# Tuning an antibody Fv against a helix-turn-helix regulator from Nisaea

The target is a helix-turn-helix transcriptional regulator from Nisaea, or possibly one domain of it: MTSGEFKKLRKFLKLSQKEMAEALGLKRRMIQYYEKGERDGESLDIPKAVELACYALAAGVREYTFVAPKSPPKRAEISAL

The starting Fv, numbered sequentially along each chain: VH: EVQLQQSGPGLVKPSQTLSLTCAISGDSITSSEVSWNWIRQSPSRGLEWLGRTRYRSRWYNDYAVSVKSRITINPDTSKNQFSLQLNSVTPEDTAVYYCARIHVPLNLLLKEEIKVVWGQGTMVTVSS VL: QAVVTQPASVSGSPGQSITISCTGTSSDDENPIFVSWYQQHPGKAPKLIIYEDDERPSGISYRFSGSKSGNTASLTISGLQAEDEANYYCSSWVNGLSFGGGTKVTVL

This is the structural model for those sequences.
Amino acid sequence: MTSGEFKKLRKFLKLSQKEMAEALGLKRRMIQYYEKGERDGESLDIPKAVELACYALAAGVREYTFVAPKSPPKRAEISAL
Amino acid sequence: EVQLQQSGPGLVKPSQTLSLTCAISGDSITSSEVSWNWIRQSPSRGLEWLGRTRYRSRWYNDYAVSVKSRITINPDTSKNQFSLQLNSVTPEDTAVYYCARIHVPLNLLLKEEIKVVWGQGTMVTVSS
Amino acid sequence: QAVVTQPASVSGSPGQSITISCTGTSSDDENPIFVSWYQQHPGKAPKLIIYEDDERPSGISYRFSGSKSGNTASLTISGLQAEDEANYYCSSWVNGLSFGGGTKVTVL
């Protein structure tokens, strides 16, 4: 996930930086760094945990509501998601 | 504990090259999330960042516009140190020179605190 | 290329609060620019006391606080003490590390 993709997702969801931070359980300043792609002149990547959390927001998930199937998704299905 | 020990001559003649070295103990020059900086201070110009070197899978250098045509900062991994070379010096380059380690954490889920460690400073006078 | 302005000096009596301004750091949500503050006693290297406008590194007294409003960052020293007499510099990263001209704090 790129910094541009992170920003486009936030704008698509019509969230302010503060609201995005609340939705992800992060500080607002972290949202600013992820959207800029750097911190004090150092290149900064979006962590995989944050990328997957952004996917959940895009799918309309705001809280943990997982209802477990009888078995976990197969490895290939997880990669396709 | 990270420490920076500076060395180099305190007197340089005009038009010559100023050369300083900063030896690192307690850390590796190839450490991630850190940069190795040169900063100088004079009464007329105040604190002035000159440039940095940093290892991010390869070496990257950034130089201040004011000195970009004259400056080179070189890492030396075998000695765990980095150097400053400033070509064609004038009396306006007279200053106290500091090396500095700046740590900017990039995984903000783990660590956020920025830390700066300074060398002891080297007074360099440019005079004939 | 940073153009930041600090007052040349600020003074206060022991126990008072003083504020040092750093003006010229344009910042917005699209292009955030964060300000750091350094303390320097005579003959010593500068010491980082505030980063990211208002964050205090571990080991720095809670008497030091930072804030930013619009184009002005501020350092406040509360409960002023003799050891606070020093020079204070604001800085920011704008295509390189830039420093203000410094403010001498005098404790009366």
């Amino acid at each position: 996930m790129t910094s541009g993709e992170f920003k486009k997702l936030r704008k698509f969801l019509k969230l302010s930086q503060k609201e995005m931070a609340e939705a992800l359980g992060l500080k607002r300043r972290m949202i600013q760094y992820y959207e800029k792609g750097e911190r004090d002149g150092e290149s900064l990547d979006i962590p995989k945990a944050v990328e997957l959390a952004c996917y959940a927001l895009a799918a309309g998930v705001r809280e943990y509501t997982f209802v477990a199937p009888k078995s976990p998704p197969k490895r290939a299905e997880i990669s396709a998601l | 504990e990270v420490q920076l020990q500076q060395s180099g001559p305190g007197l340089v003649k005009p038009s010559q090259t100023l050369s300083l070295t900063c030896a690192i103990s307690g850390d590796s020059i190839t450490s991630s999330e850190v940069s190795w900086n040169w900063i100088r201070q004079s009464p007329s110009r105040g604190l002035e960042w000159l440039g940095r070197t940093r290892y991010r899978s390869r070496w990257y250098n950034d130089y201040a516009v004011s000195v970009k045509s004259r400056i080179t900062i070189n890492p030396d991994t075998s000695k765990n140190q980095f150097s400053l070379q400033l070509n064609s010096v004038t009396p306006e380059d007279t200053a106290v020179y500091y090396c500095a380690r700046i740590h900017v954490p990039l995984n903000l889920l783990l660590k956020e605190e920025i830390k700066v460690v300074w060398g002891q400073g080297t007074m360099v006078t440019v005079s004939s | 290329q940073a153009v930041v302005t600090q007052p040349a000096s600020v003074s206060g009596s022991p126990g008072q609060s003083i504020t040092i301004s750093c003006t010229g750091t344009s910042s917005d949500d699209e292009n955030p620019i964060f300000v750091s503050w350094y303390q320097q006693h005579p003959g010593k290297a500068p010491k980082l006391i505030i980063y990211e406008d208002d964050e205090r590194p571990s080991g720095i007294s809670y008497r030091f606080s930072g804030s930013k409003s619009g184009n002005t960052a501020s350092l406040t020293i509360s409960g002023l003490q003799a050891e606070d007499e020093a020079n204070y510099y604001c800085s920011s990263w704008v295509n390189g590390l830039s420093f203000g001209g410094g403010t001498k704090v005098t404790v009366l």

Every structure and outcome here comes from computation, and no affinity has been measured.

## CDR-H3 and the light-chain loops

The first variant is H:L109I, and its predicted affinity falls below that of the starting design. (H: and L: mark the binder's heavy and light chains; target residues have no prefix.) In CDR-H3, leucine rests against the target's P47 and V50, while isoleucine keeps only P47. Branching closer to the backbone probably shortens its reach across this hydrophobic patch.

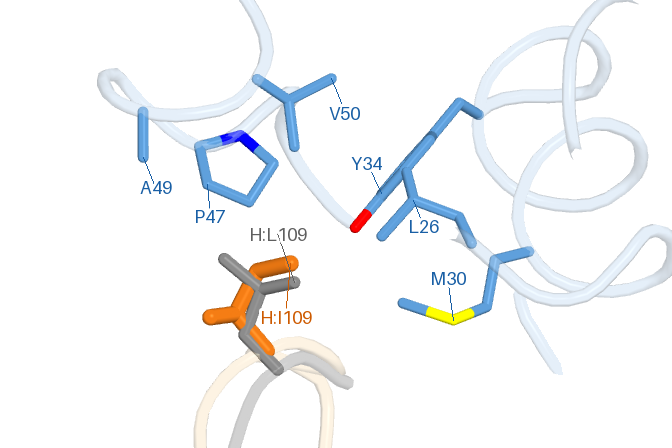
H:L109I near L26, M30, Y34, P47, A49 and V50, with the old side chain in gray, the new one in orange and target residues in blue. In every panel, a dashed line is a polar contact in that particular model; the discussion ignores those that don't recur across predictions.

Next come H:L106D, L:E30M and L:E52S together, and the predicted verdict is an impaired binder. In the parent, the best design so far, H:L106 lies against E42 and L44, L:E30 pairs with K7 and K11, and L:E52 engages R29, Y33 and R39. The variant has no reliable pose. Removing acids that face basic residues and adding one beside E42 are both plausible costs.

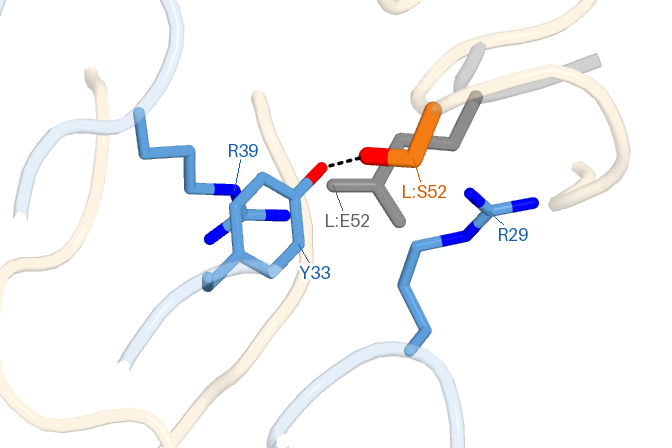
L:E52S with R29, Y33 and R39.

In the modelled complex, H:E112D is affinity-neutral. The shorter acid stops packing against K27 but preserves the salt bridge to it and the backbone hydrogen bond to R39, so that packing seems dispensable. The parent stays.

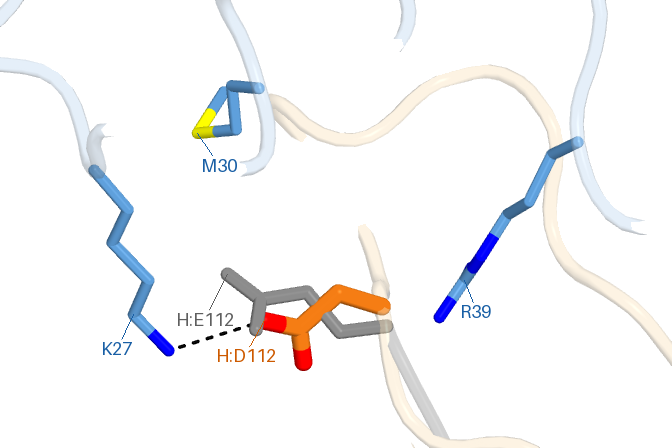
H:E112D with K27, M30 and R39.

Combining H:R56M, H:V104I and H:L109S is expected to weaken the complex. Methionine gives up a CDR-H2 salt bridge to E42, and serine leaves P47 and V50, only grazing M30 and Y34. Isoleucine adds E42 to valine's contacts with R39 and D40. The lost charge pair and hydrophobic cover are likely causes, though neither is isolated here.

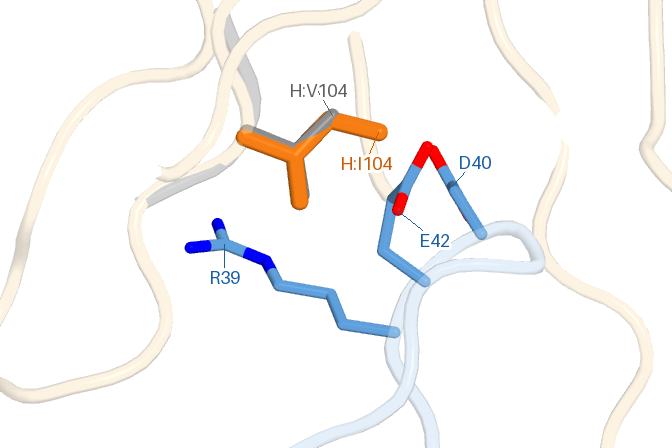
H:V104I with R39, D40 and E42.

The variant with H:N107W, L:E55D and L:W93R is predicted to bind far worse than the parent. Originally H:N107 just brushes P47, L:E55 pairs with R29, and L:W93 in CDR-L3 lies over D40 and G41. No dependable pose emerges, so crowding by the new tryptophan, the shorter acid and the loss of a flat ring all remain suspects.

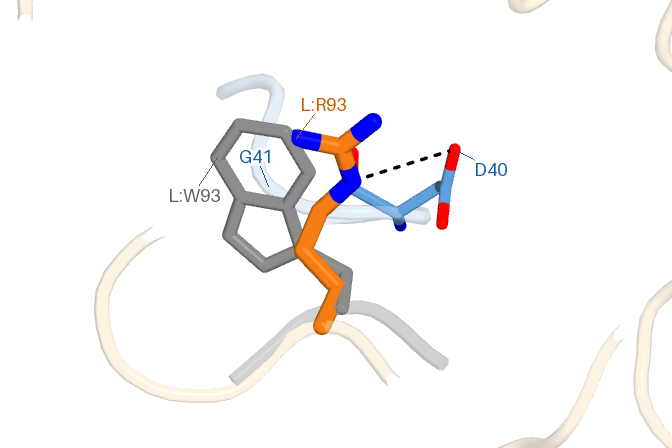
L:W93R with D40 and G41.

## Around R39 and the loop that follows

With H:E112R, predicted affinity improves, and this variant becomes the parent. Charge alone would suggest otherwise, since a salt bridge to K27 gives way to a positive group near K27 and R29. But arginine keeps the backbone hydrogen bond to R39 and now packs against M30, which may outweigh the repulsion. Elsewhere, H:R52 shifts its hydrogen bond from the backbone of G41 to that of D40, and H:L106 slips off L44.

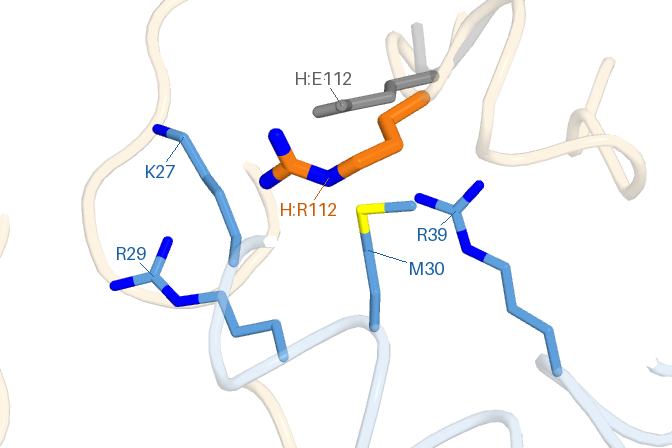
H:E112R with K27, R29, M30 and R39.

For H:I114L, L:F34I and L:E52R together, the computed verdict is a severely impaired binder. In the parent, H:I114 leans on R39, L:F34 on R29 and Y33, and L:E52 in CDR-L2 contacts all three. The variant cannot be placed with confidence. An arginine facing R29 and R39 is the obvious chemical suspect, but the other mutations may contribute.

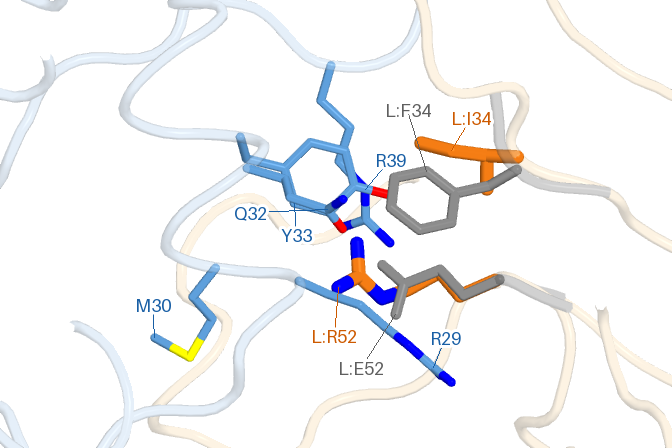
L:E52R and L:F34I with R29, M30, Q32, Y33 and R39, the variant overlaid on the parent's pose.

On its own, H:V104I is predicted to make little difference to affinity, and it is not kept. Both side chains sit against R39 and D40, so there seems to be room for an extra methyl but no reward. This hints that the earlier setback alongside H:R56M and H:L109S came from those mutations, although the parent has since changed.

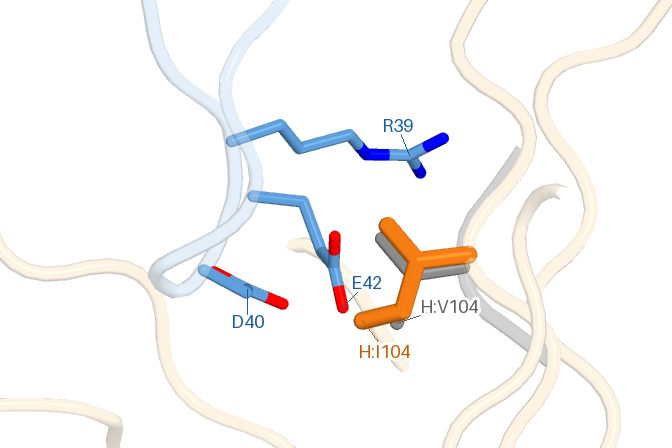
H:V104I with R39, D40 and E42.

H:L106I is expected to leave the complex about as strong as before. The side chain trades contact with E42 for L44, while H:V104 picks up E42 and CDR-H2 adjusts its hydrogen bonds to the target backbone. The contacts appear to be redistributed without net gain, and leucine stays.

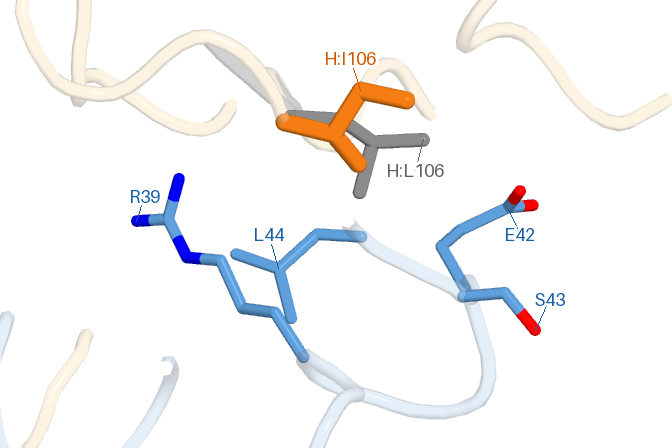
H:L106I with R39, E42, S43 and L44.

H:P105D makes a worse predicted binder than the parent. Its backbone hydrogen bond to R39 survives, but H:V104 loses D40, and H:L108 loses R39 while gaining Y34. Proline's ring may hold CDR-H3 in a shape that positions these neighbors, and the aspartate forms no salt bridge in return.

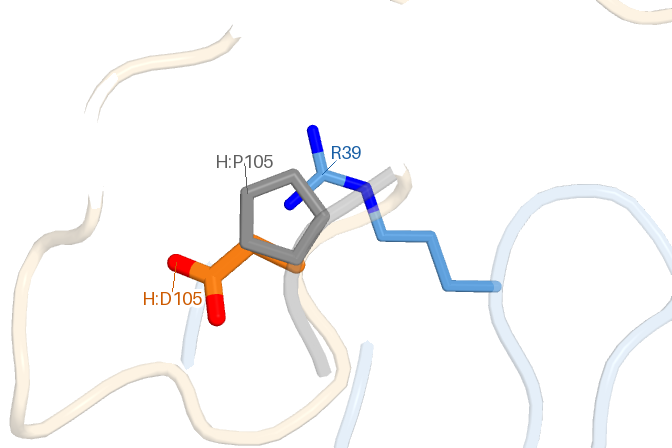
H:P105D with R39.

## The light chain along R29, Y33 and K36

With H:T30S, L:I33N and L:E52D, predicted affinity rises, and all three pass into the new parent. H:S30, like the threonine, makes no stable target contact, while L:N33 grazes K36 where isoleucine had no lasting partner. L:D52 retains glutamate's hydrogen bonds and packing at R29 and Y33, plus the R39 salt bridge.

Elsewhere, H:L109 gains M30, L:E30 pairs with R10, and H:R112 no longer sits close to R29, though L:D29 loses its bridge to R28. The interface may be settling into a better fit, but no single mutation can take the credit.

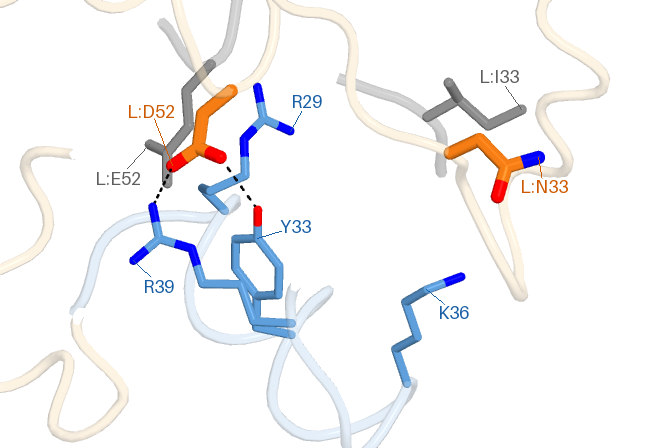
L:E52D and L:I33N with R29, Y33, K36 and R39.

The next variant combines H:V104I with the reversions H:R112E and L:D52E, and the modelled verdict is a much poorer binder. Both glutamates add salt bridges, to K27 and R29 respectively, and isoleucine swaps D40 for E42. Meanwhile H:E112 and H:L109 no longer touch M30, and L:N31 loses a hydrogen bond to K36. Since H:V104I was neutral alone, the reversions are the likelier cause. Extra salt bridges do not guarantee a better interface.

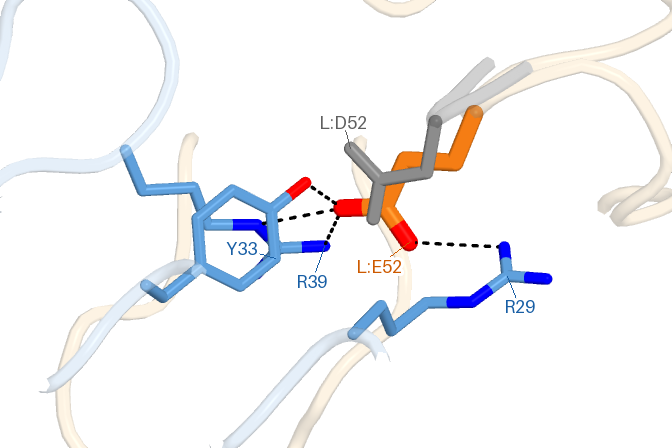
L:D52E with R29, Y33 and R39.

L:F34G enhances predicted affinity and joins the parent. The phenylalanine in CDR-L1 packs against R29, Q32 and Y33, whereas glycine offers a backbone hydrogen bond to Y33. Removing the ring seems to let the loop reseat: L:D29 pairs with K36, and L:N31 hydrogen-bonds to Q17 and rests on Q32. These gains apparently outweigh L:E30 losing R10 and K11 and H:L109 losing M30.

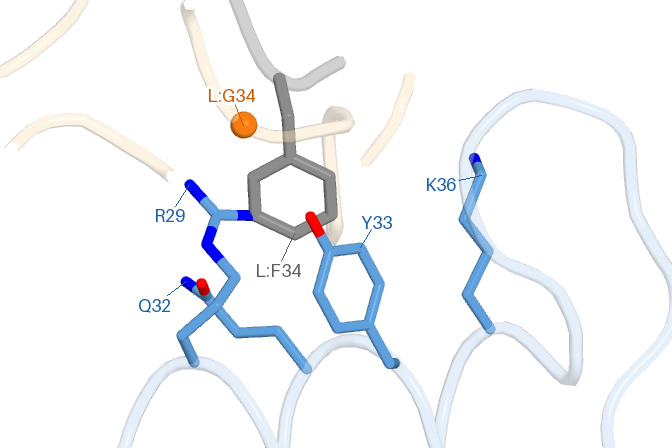
L:F34G with R29, Q32, Y33 and K36.

## Polar positions near E42, K36 and R39

H:S35T is expected to leave binding essentially unchanged, so it is not carried forward. The CDR-H1 serine has no persistent target contact, and threonine only skims E42, probably too lightly to matter. H:V104 loses D40 at no evident cost.

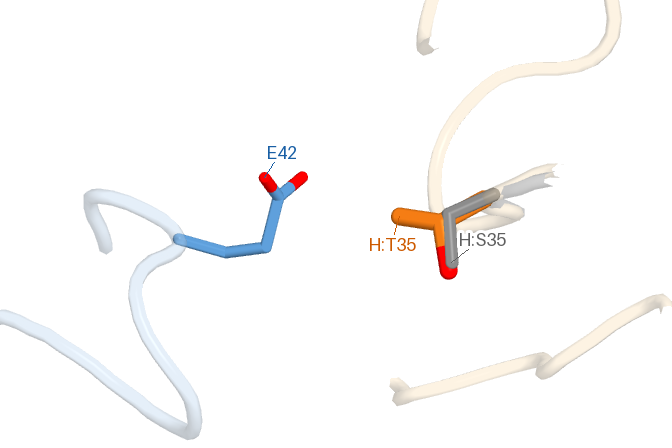
H:S35T with E42.

H:R54Q is predicted to bind less well than the parent. Glutamine still lies against E42 but cannot form arginine's salt bridge. With no other contact changing, the charge looks like the valuable feature, even though H:R52 and H:R56 pair with the same acid.

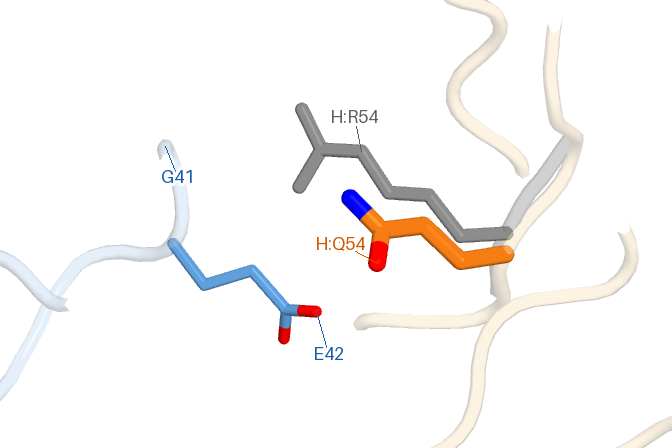
H:R54Q with G41 and E42.

With L:D29T, computed affinity drops. Aspartate pairs with K36, while threonine finds no steady partner. L:D28 takes over the bridge, but L:E30 ends up near the like-charged E35, and CDR-H3 loses packing against D40 and K27. The original acid may help keep the loops aligned on the target.

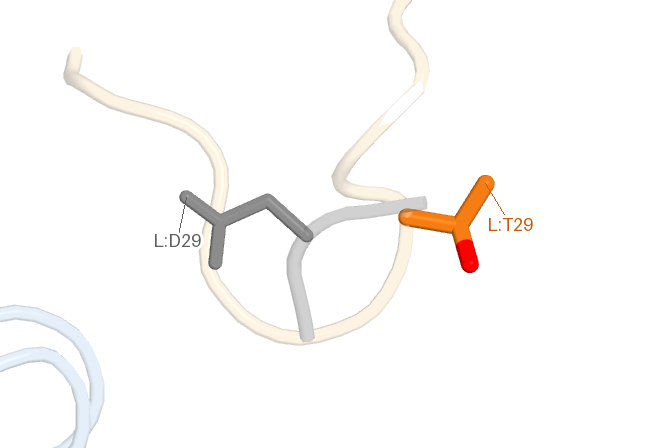
L:D29T, with the parent overlaid on the variant's pose and no target residue near enough to draw.

For L:D52L, the predicted verdict is a greatly weakened binder, with no trustworthy pose. The aspartate packs against R29 and Y33, hydrogen-bonds to Y33 and pairs with R39. Leucine is similar in shape but can make neither polar interaction, which points to the carboxylate as the key feature.

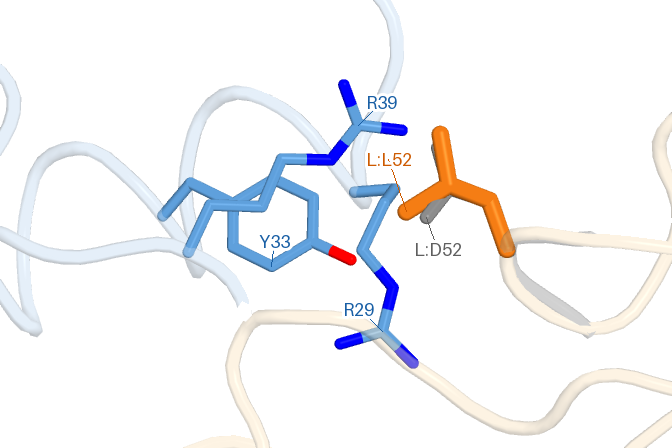
L:D52L with R29, Y33 and R39, the variant overlaid on the parent's pose.

## What this target wants from a binder

The best design carries H:T30S, H:E112R, L:I33N, L:F34G and L:E52D. It has a confidently modelled interface and is predicted to bind far better than the start.

Its sequence: VH: EVQLQQSGPGLVKPSQTLSLTCAISGDSISSSEVSWNWIRQSPSRGLEWLGRTRYRSRWYNDYAVSVKSRITINPDTSKNQFSLQLNSVTPEDTAVYYCARIHVPLNLLLKREIKVVWGQGTMVTVSS VL: QAVVTQPASVSGSPGQSITISCTGTSSDDENPNGVSWYQQHPGKAPKLIIYDDDERPSGISYRFSGSKSGNTASLTISGLQAEDEANYYCSSWVNGLSFGGGTKVTVL

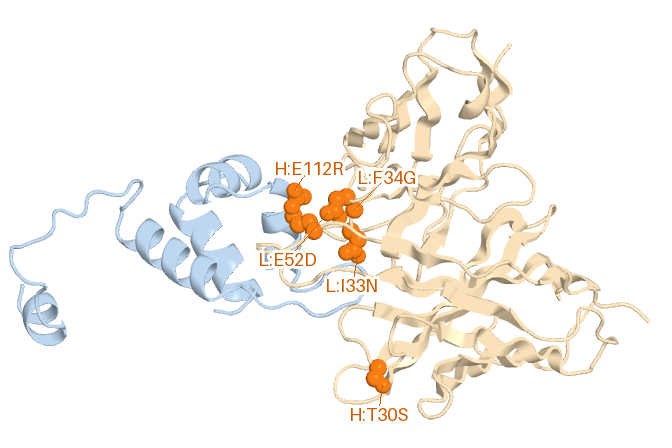
The whole final complex, with the target in pale blue, the binder in pale orange and side chains that differ from the start as orange spheres.

The predictions favor an acid at L:52, facing Y33 and R39. The best design uses aspartate, and every variant without an acid there loses its pose. They also favor L:D29 opposite K36, glycine over phenylalanine at L:34, and positive charge around E42, where H:R52, H:R54 and H:R56 converge, with H:R54 the one tested alone.

In CDR-H3, the predictions favor proline at H:105, leucine at H:109 to span P47 and V50, and arginine at H:112 reaching M30 despite nearby K27. H:104 and H:106 tolerate isoleucine without benefit. H:L108 against M30, Y33, R39 and L44, and L:W93 over D40 and G41, also form part of the modelled interface, though neither is tested in isolation.

The changes to avoid, by these predictions, are neutralizing L:D52, L:D29 or H:R54, shortening the reach of H:L109, replacing H:P105 with an acid, and trading packing around M30 for a salt bridge simply because the charges match.